Q: What surface of the target does this binder cover?

A: The target is a DUF1413 domain-containing protein from Bacillota. The binder, an antibody Fv, covers a patch of helices and loops where charged side chains lie beside nonpolar ones, and reaches the C-terminus. Every structure here is modelled, and every effect on binding comes from computation rather than experiment.

Q: These are the sequences, numbered sequentially along each chain.

Target: MTTWRFDLNDEYSRKLEEAAAVRRLSVPDYIRYKLFGEMTIFSVDEVIKRIQAGDFEGREFTIPDVFSDEEWSHISKGSAGVLGKNFNAYIMEHPSLGIRFIADKTIKRRAVYTYIIN

Starting binder: VH: EVQLVESGGGLVQPGGSLRLSCAASGFDFNKDRSHWVRQAPGKGLEWVASISGSGSSTSYADSVKGRFTISADTSKNTAYLQMNSLRAEDTAVYYCARLHRASSPYEEATFYWGQGTLVTVSS VL: DIQMTQSPSSLSASVGDRVTITCRASQSVWWSLAWYQQKPGKAPKLLIYSADDLASGVPSRFSGSRSGTDFTLTISSLQPEDFATYYCQQHKTRSWTFGQGTKVEIK

Folding the sequences together gives this model.
Amino acid sequence: MTTWRFDLNDEYSRKLEEAAAVRRLSVPDYIRYKLFGEMTIFSVDEVIKRIQAGDFEGREFTIPDVFSDEEWSHISKGSAGVLGKNFNAYIMEHPSLGIRFIADKTIKRRAVYTYIIN
Amino acid sequence: EVQLVESGGGLVQPGGSLRLSCAASGFDFNKDRSHWVRQAPGKGLEWVASISGSGSSTSYADSVKGRFTISADTSKNTAYLQMNSLRAEDTAVYYCARLHRASSPYEEATFYWGQGTLVTVSS
Amino acid sequence: DIQMTQSPSSLSASVGDRVTITCRASQSVWWSLAWYQQKPGKAPKLLIYSADDLASGVPSRFSGSRSGTDFTLTISSLQPEDFATYYCQQHKTRSWTFGQGTKVEIK
């Protein structure tokens, strides 16, 4: 693991912090997003976090539904597939989450889930 | 803009009854659960009861089961807490609270709290 | 029931100090944990939701973190207005649970 270090003047430090805050990302995650096109928000943990904070209880939903149209527009097709595969595997190993895959059902060719609060 | 306003608190004798109201102003009362949380003088926060926006699902703390009843009137955007067989240990400020869950990715989830209403159970 | 064990119960610190408050859940609440600040005579004020998301209008000196069932609220540089009692709260279930509270006193 390599640590990189650079200095920003006060103006650019504030701009960076503000830009990261608008997207609800840490500064390092925002930098990764902007430099590599890799949205760290496209992770299993972030999907779970958004499901728990969102209005998904008792509803059918797909992974794109937990992101804004602008956010989802930044994911590659390959990364979307990897996210879906990893999310599905994770929730099957963690049934206490209350997130369930609905077999044999799709919405716009996406896997469908439900969320139940106990 | 969501606001929660509690009312109905006051002084009551042990064994008495009191009904609290939580009037919500804002959108979609049916979407989110209403909660009652109380705080005895000098003590921490204690969850009391909750009800789904539709009124179909209720939950109670063990300390109040059988004595308190939570209900909702969706036409008035109001949740109620009927408190019966009151005891001195029920003396507290009663807060109404709601977790506003995001209806879309463009919203942020947050918690709304009322200002509280004081219930004093004393002879 | 999910128990929330908060520590310490109280602390004294000077302006400018880094303050850390911890909260442990008896079982996983995943990301469904909030932090509140409460001043005497006032309703609780939300600081952090979803374990690490800063609520609107809350100063950036406040932050939250999660490691499994362990949660931390950090105040990076304590200010005089931060004198208050702090609570963690799980909202994974319909039956919320609060930590016992941490009273922060300014030396």

Does heavy-chain S103K, in CDR-H3, make the binder hold the target more tightly?

A: Yes, it is predicted to bind far more tightly. The serine only grazes target D55, whereas lysine lies against it and forms a salt bridge, the likely source of the gain. Nearby, heavy-chain R101 trades its salt bridges with target D55 and E57 for a hydrogen bond to the backbone of target Q52, and heavy-chain A109 loses contact with target A53. This mutant becomes the working design.

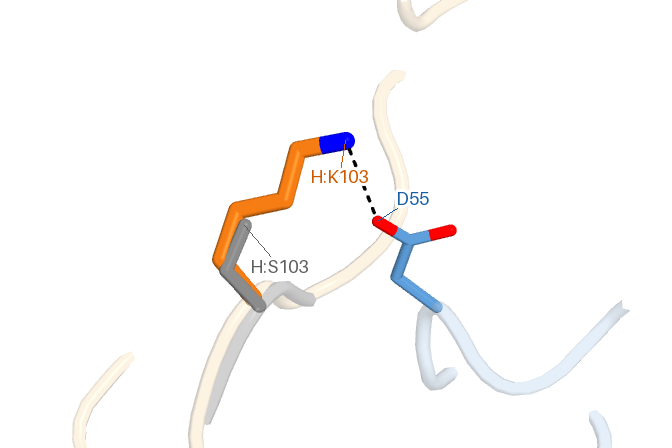
Heavy-chain S103K beside target D55, with the old side chain gray, the new one orange and the target blue. The close-ups each come from a single predicted structure, whose polar contacts are dashed; the text goes by what most predictions agree on, which may be fewer bonds.

Q: Is it favourable to combine heavy-chain A102K in CDR-H3 with light-chain T93P and R94Y in CDR-L3?

A: No, the prediction is strongly unfavourable. The lysine keeps alanine's backbone hydrogen bonds to target A53 and D55, and the proline settles against target E57 and I117. The tyrosine, however, replaces a salt bridge to target E57 with a hydrogen bond and loses the bonds to the backbone of target I117 and N118. Light-chain S32 and K92 also lose hydrogen bonds, to target Q52 and S96 respectively. No single substitution can be blamed, and none is kept.

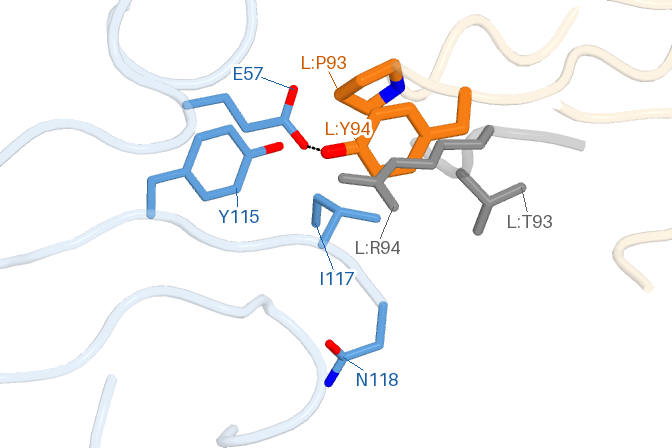
Light-chain R94Y and T93P with target E57, Y115, I117 and N118.

Q: Does light-chain W30L, in CDR-L1, disrupt association?

A: Yes, modelled association is severely disrupted. The tryptophan rests against target I48, H94, S96 and L97 and hydrogen-bonds to target Y90. The mutant cannot be placed reliably, so leucine's contacts are unknown, though losing the broad ring is a plausible cause. Tryptophan stays.

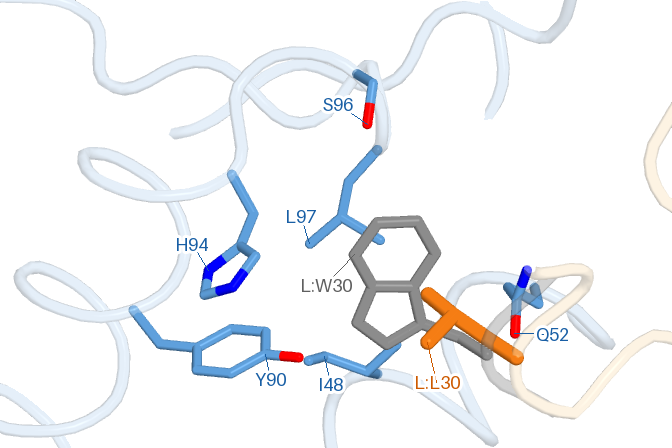
Light-chain W30L with target I48, Q52, Y90, H94, S96 and L97.

Q: How does light-chain S32A, in the same loop, compare with the working design?

A: It outperforms it in predicted affinity and is carried forward. Serine hydrogen-bonds to target Q52 through both backbone and side chain, while alanine keeps only the backbone bond. The contacts alone do not explain the gain; perhaps the hydroxyl's bond does not repay the cost of removing it from water.

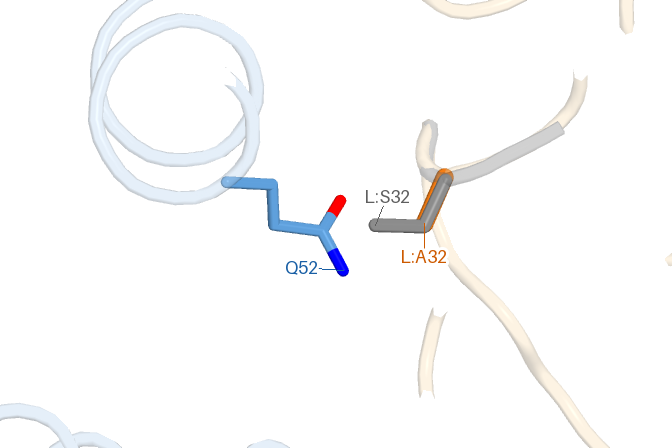
Light-chain S32A beside target Q52.

Q: How does heavy-chain K31R, in CDR-H1, fare?

A: It fares worse in the prediction and is set aside. The lysine has no stable target contact in the working design. Arginine gains a salt bridge to target D55, but heavy-chain R101 stops resting against that aspartate, so the new contact may come at another's expense.

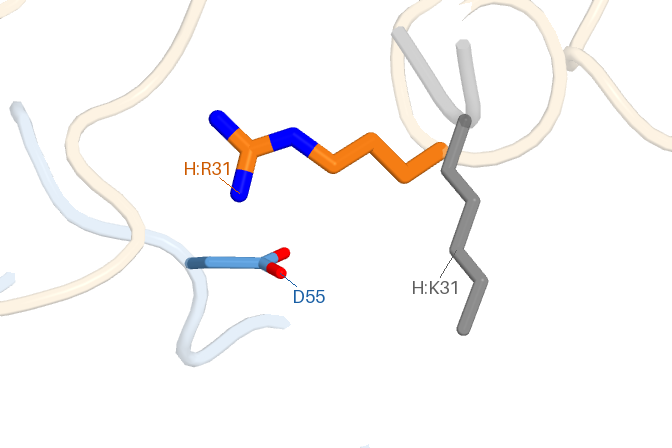
Heavy-chain K31R near target D55, with the old binder laid onto the new pose.

Q: With light-chain A32 in place, does light-chain W30L give tighter binding?

A: No, computed binding is far weaker, and tryptophan stays. Leucine still touches target I48 and L97 but loses target Y90, H94 and S96, including the hydrogen bond to the tyrosine. Being nonpolar is apparently not enough for so wide a patch.

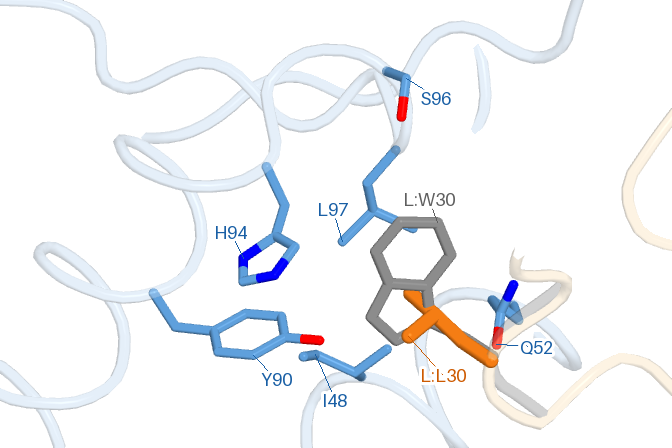
Light-chain W30L among target I48, Q52, Y90, H94, S96 and L97.

Q: Is heavy-chain P105F, in CDR-H3, a favourable change?

A: It is predicted to be neutral and is not kept. Proline lies along target V66, F67 and S68, whereas phenylalanine only brushes the last of these. Heavy-chain R101 also loses its packing with target D55, and heavy-chain Y106 with target S68. The contacts do not explain why these losses cost so little.

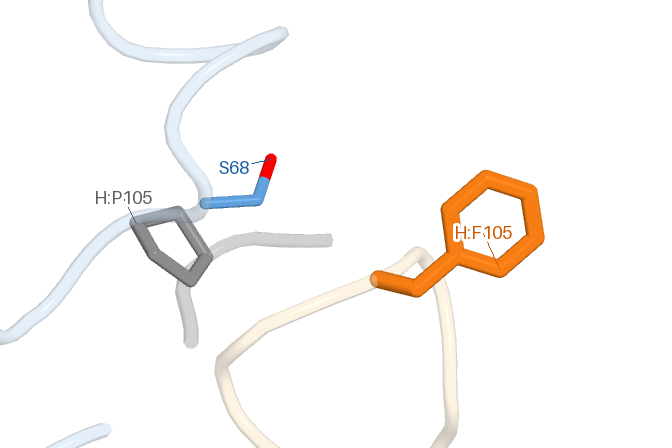
Heavy-chain P105F near target S68, with the old binder laid onto the new pose.

Q: Does light-chain R94L disrupt association?

A: No, modelled association is essentially unaffected, and the working design stands. Leucine gives up the salt bridge to target E57 and the hydrogen bond to the backbone of target I117. It still lies against target I117 and N118 and keeps the backbone bond to the latter, which suggests that the charge is dispensable here.

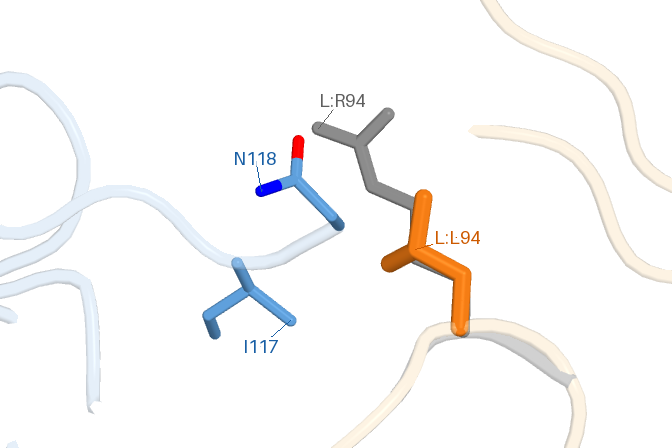
Light-chain R94L with target I117 and N118, the old binder laid onto the new pose.

Q: How does a mutant with heavy-chain K31R and E108K plus light-chain K92L compare with the working design?

A: Its predicted affinity is higher, and all three substitutions are carried forward. Unlike the lysine it replaces, heavy-chain R31 forms a salt bridge with target D55, and it lies against target R59 despite their like charges. Heavy-chain position 108, in CDR-H3, has no lasting contact before or after. In CDR-L3, light-chain K92 touches target L97 and bonds to the backbone of target S96, while leucine only skims target Q52, S96 and I117. Heavy-chain R101 gains contact with target A53.

Heavy-chain K31R alone is predicted to hurt, so the gain presumably needs one or both of the other substitutions, but the contacts do not say which.

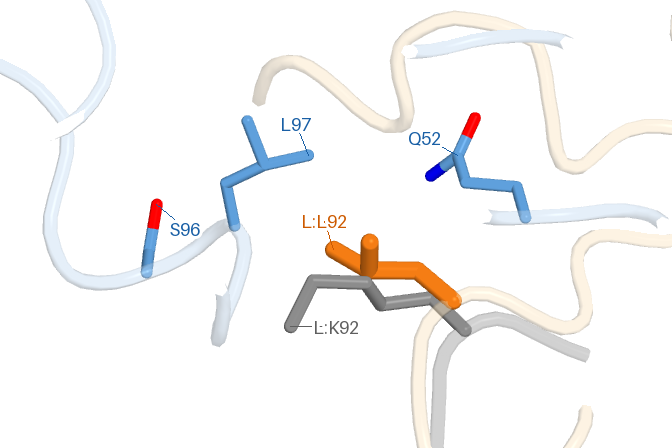
Light-chain K92L with target Q52, S96 and L97.

Q: How does heavy-chain Y106K, in CDR-H3, fare?

A: It fares about equally in the prediction, so tyrosine remains. Both side chains rest against target S68, a contact that seems not to need an aromatic ring.

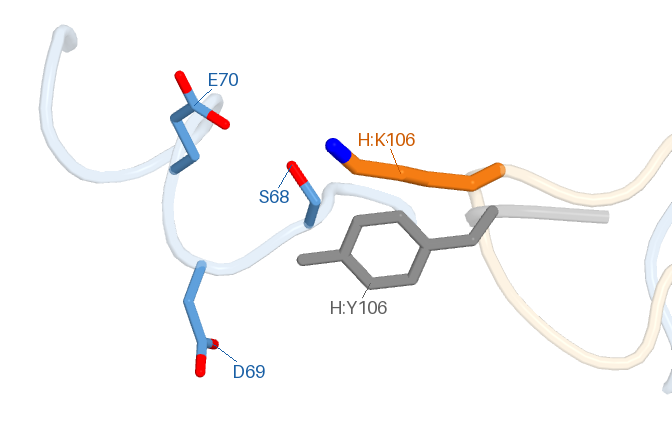
Heavy-chain Y106K with target S68, D69 and E70.

Q: Does light-chain L92F tighten binding?

A: No, computed binding is essentially unchanged, and leucine stays. Where leucine makes only glancing contacts, phenylalanine settles against target L97. Meanwhile light-chain R94 loses its packing with target I117, so gain and loss may cancel.

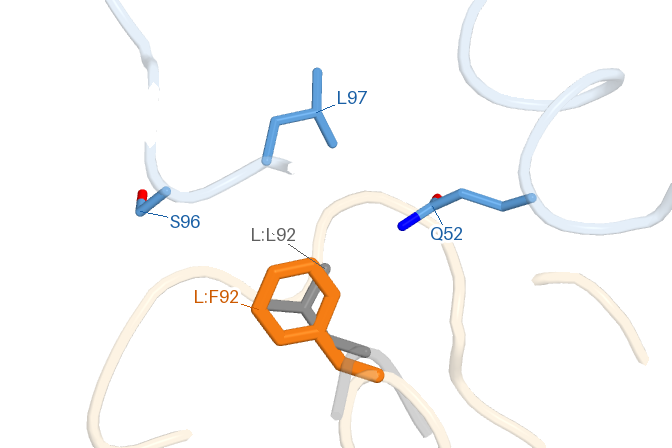
Light-chain L92F with target Q52, S96 and L97.

Q: Are heavy-chain R101T and A102T in CDR-H3, together with light-chain D53E in CDR-L2, favourable?

A: No, they are predicted to be strongly unfavourable, and none is kept. Heavy-chain T101 retains contact with target G54 and D55 but loses target A53. Heavy-chain T102 loses the backbone hydrogen bonds to target A53 and D55 and merely grazes the aspartate. Light-chain E53 preserves the salt bridge to target K49 and also lies against it. The lost backbone pairing is a plausible cause, but no substitution here is tested alone.

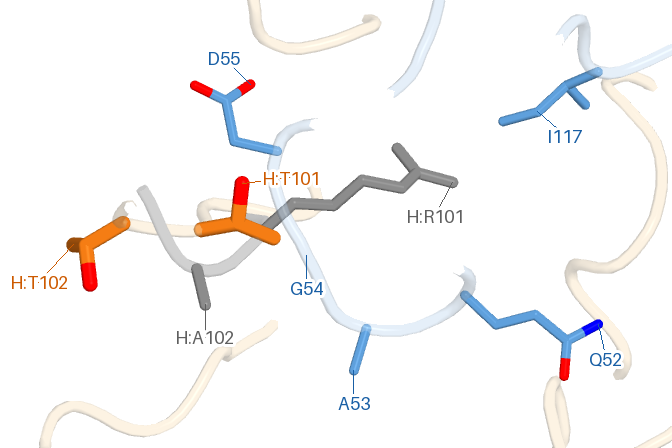
Heavy-chain R101T and A102T with target Q52, A53, G54, D55 and I117.

Q: Does light-chain W30Q disrupt association?

A: Yes, severely in the prediction, so it is dropped. Glutamine keeps the hydrogen bond to target Y90 and touches target I48 and L97, but lacks the ring's packing against target Y90, H94 and S96. Contacts also lapse between heavy-chain R101 and target A53, light-chain W31 and target I48, and light-chain R94 and target I117. Taken with leucine, this suggests that tryptophan's broad face matters, and the hydrogen bond cannot stand in for it.

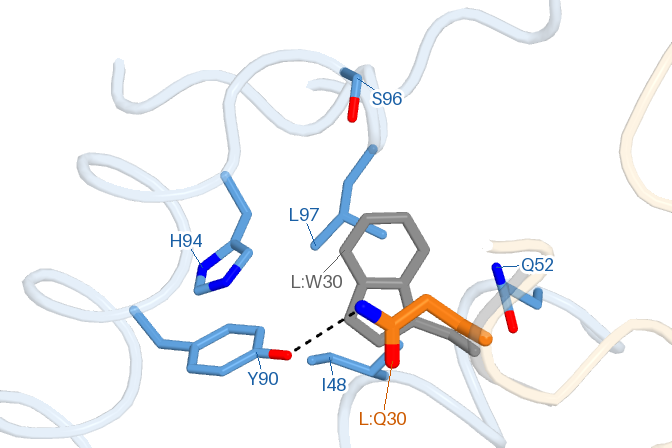
Light-chain W30Q with target I48, Q52, Y90, H94, S96 and L97.

Q: How does heavy-chain K103V fare?

A: It is predicted to fare far worse, and lysine stays. Short, uncharged valine loses the salt bridge and scarcely reaches target D55, while heavy-chain R101 loses contact with target A53. As with the original serine, the inference is that this position needs reach and positive charge.

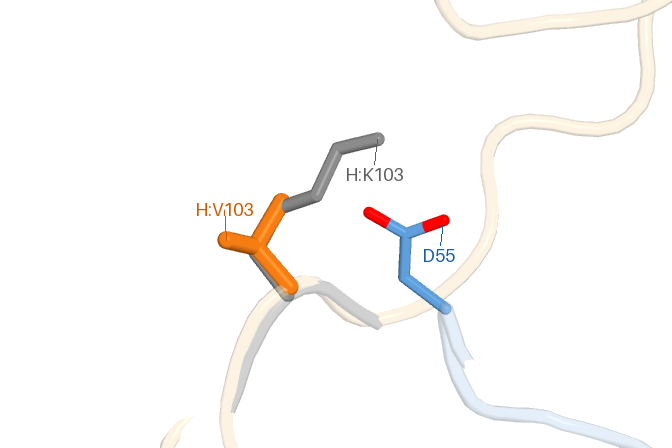
Heavy-chain K103V beside target D55.

Q: Which design comes out best overall?

A: The one carrying heavy-chain K31R, S103K and E108K with light-chain S32A and K92L. It is predicted to bind far better than the start, and its interface is modelled with confidence.

Final binder: VH: EVQLVESGGGLVQPGGSLRLSCAASGFDFNRDRSHWVRQAPGKGLEWVASISGSGSSTSYADSVKGRFTISADTSKNTAYLQMNSLRAEDTAVYYCARLHRAKSPYEKATFYWGQGTLVTVSS VL: DIQMTQSPSSLSASVGDRVTITCRASQSVWWALAWYQQKPGKAPKLLIYSADDLASGVPSRFSGSRSGTDFTLTISSLQPEDFATYYCQQHLTRSWTFGQGTKVEIK

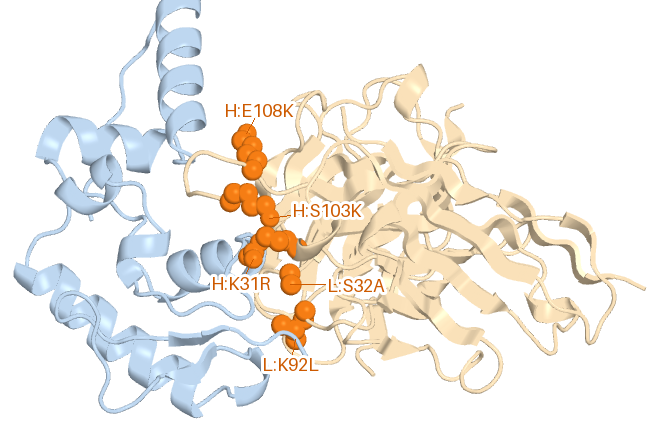
The whole final complex, with the target pale blue, the binder pale orange and the side chains that differ from the start as orange spheres.

Q: What does this target want from a binder?

A: The predictions most clearly favour a long, positive side chain at heavy-chain 103, paired with target D55, and tryptophan at light-chain 30, spread across target I48, Y90, H94, S96 and L97. They prefer alanine to serine at light-chain 32, and appear to favour keeping the backbone of heavy-chain 102 paired with target A53 and D55. Light-chain W31 covers target D45, I48 and K49, and acidic light-chain D52 and D53 pair with that lysine, though none of these is tested alone. Heavy-chain 105 and 106 and light-chain 92 and 94 tolerate the single substitutions tried.

The predictions argue against shrinking light-chain W30, putting a short, neutral residue at heavy-chain 103, or disturbing backbone hydrogen bonds across the interface. They also favour judging each added salt bridge in context, since heavy-chain K31R gains one yet lowers predicted binding on its own.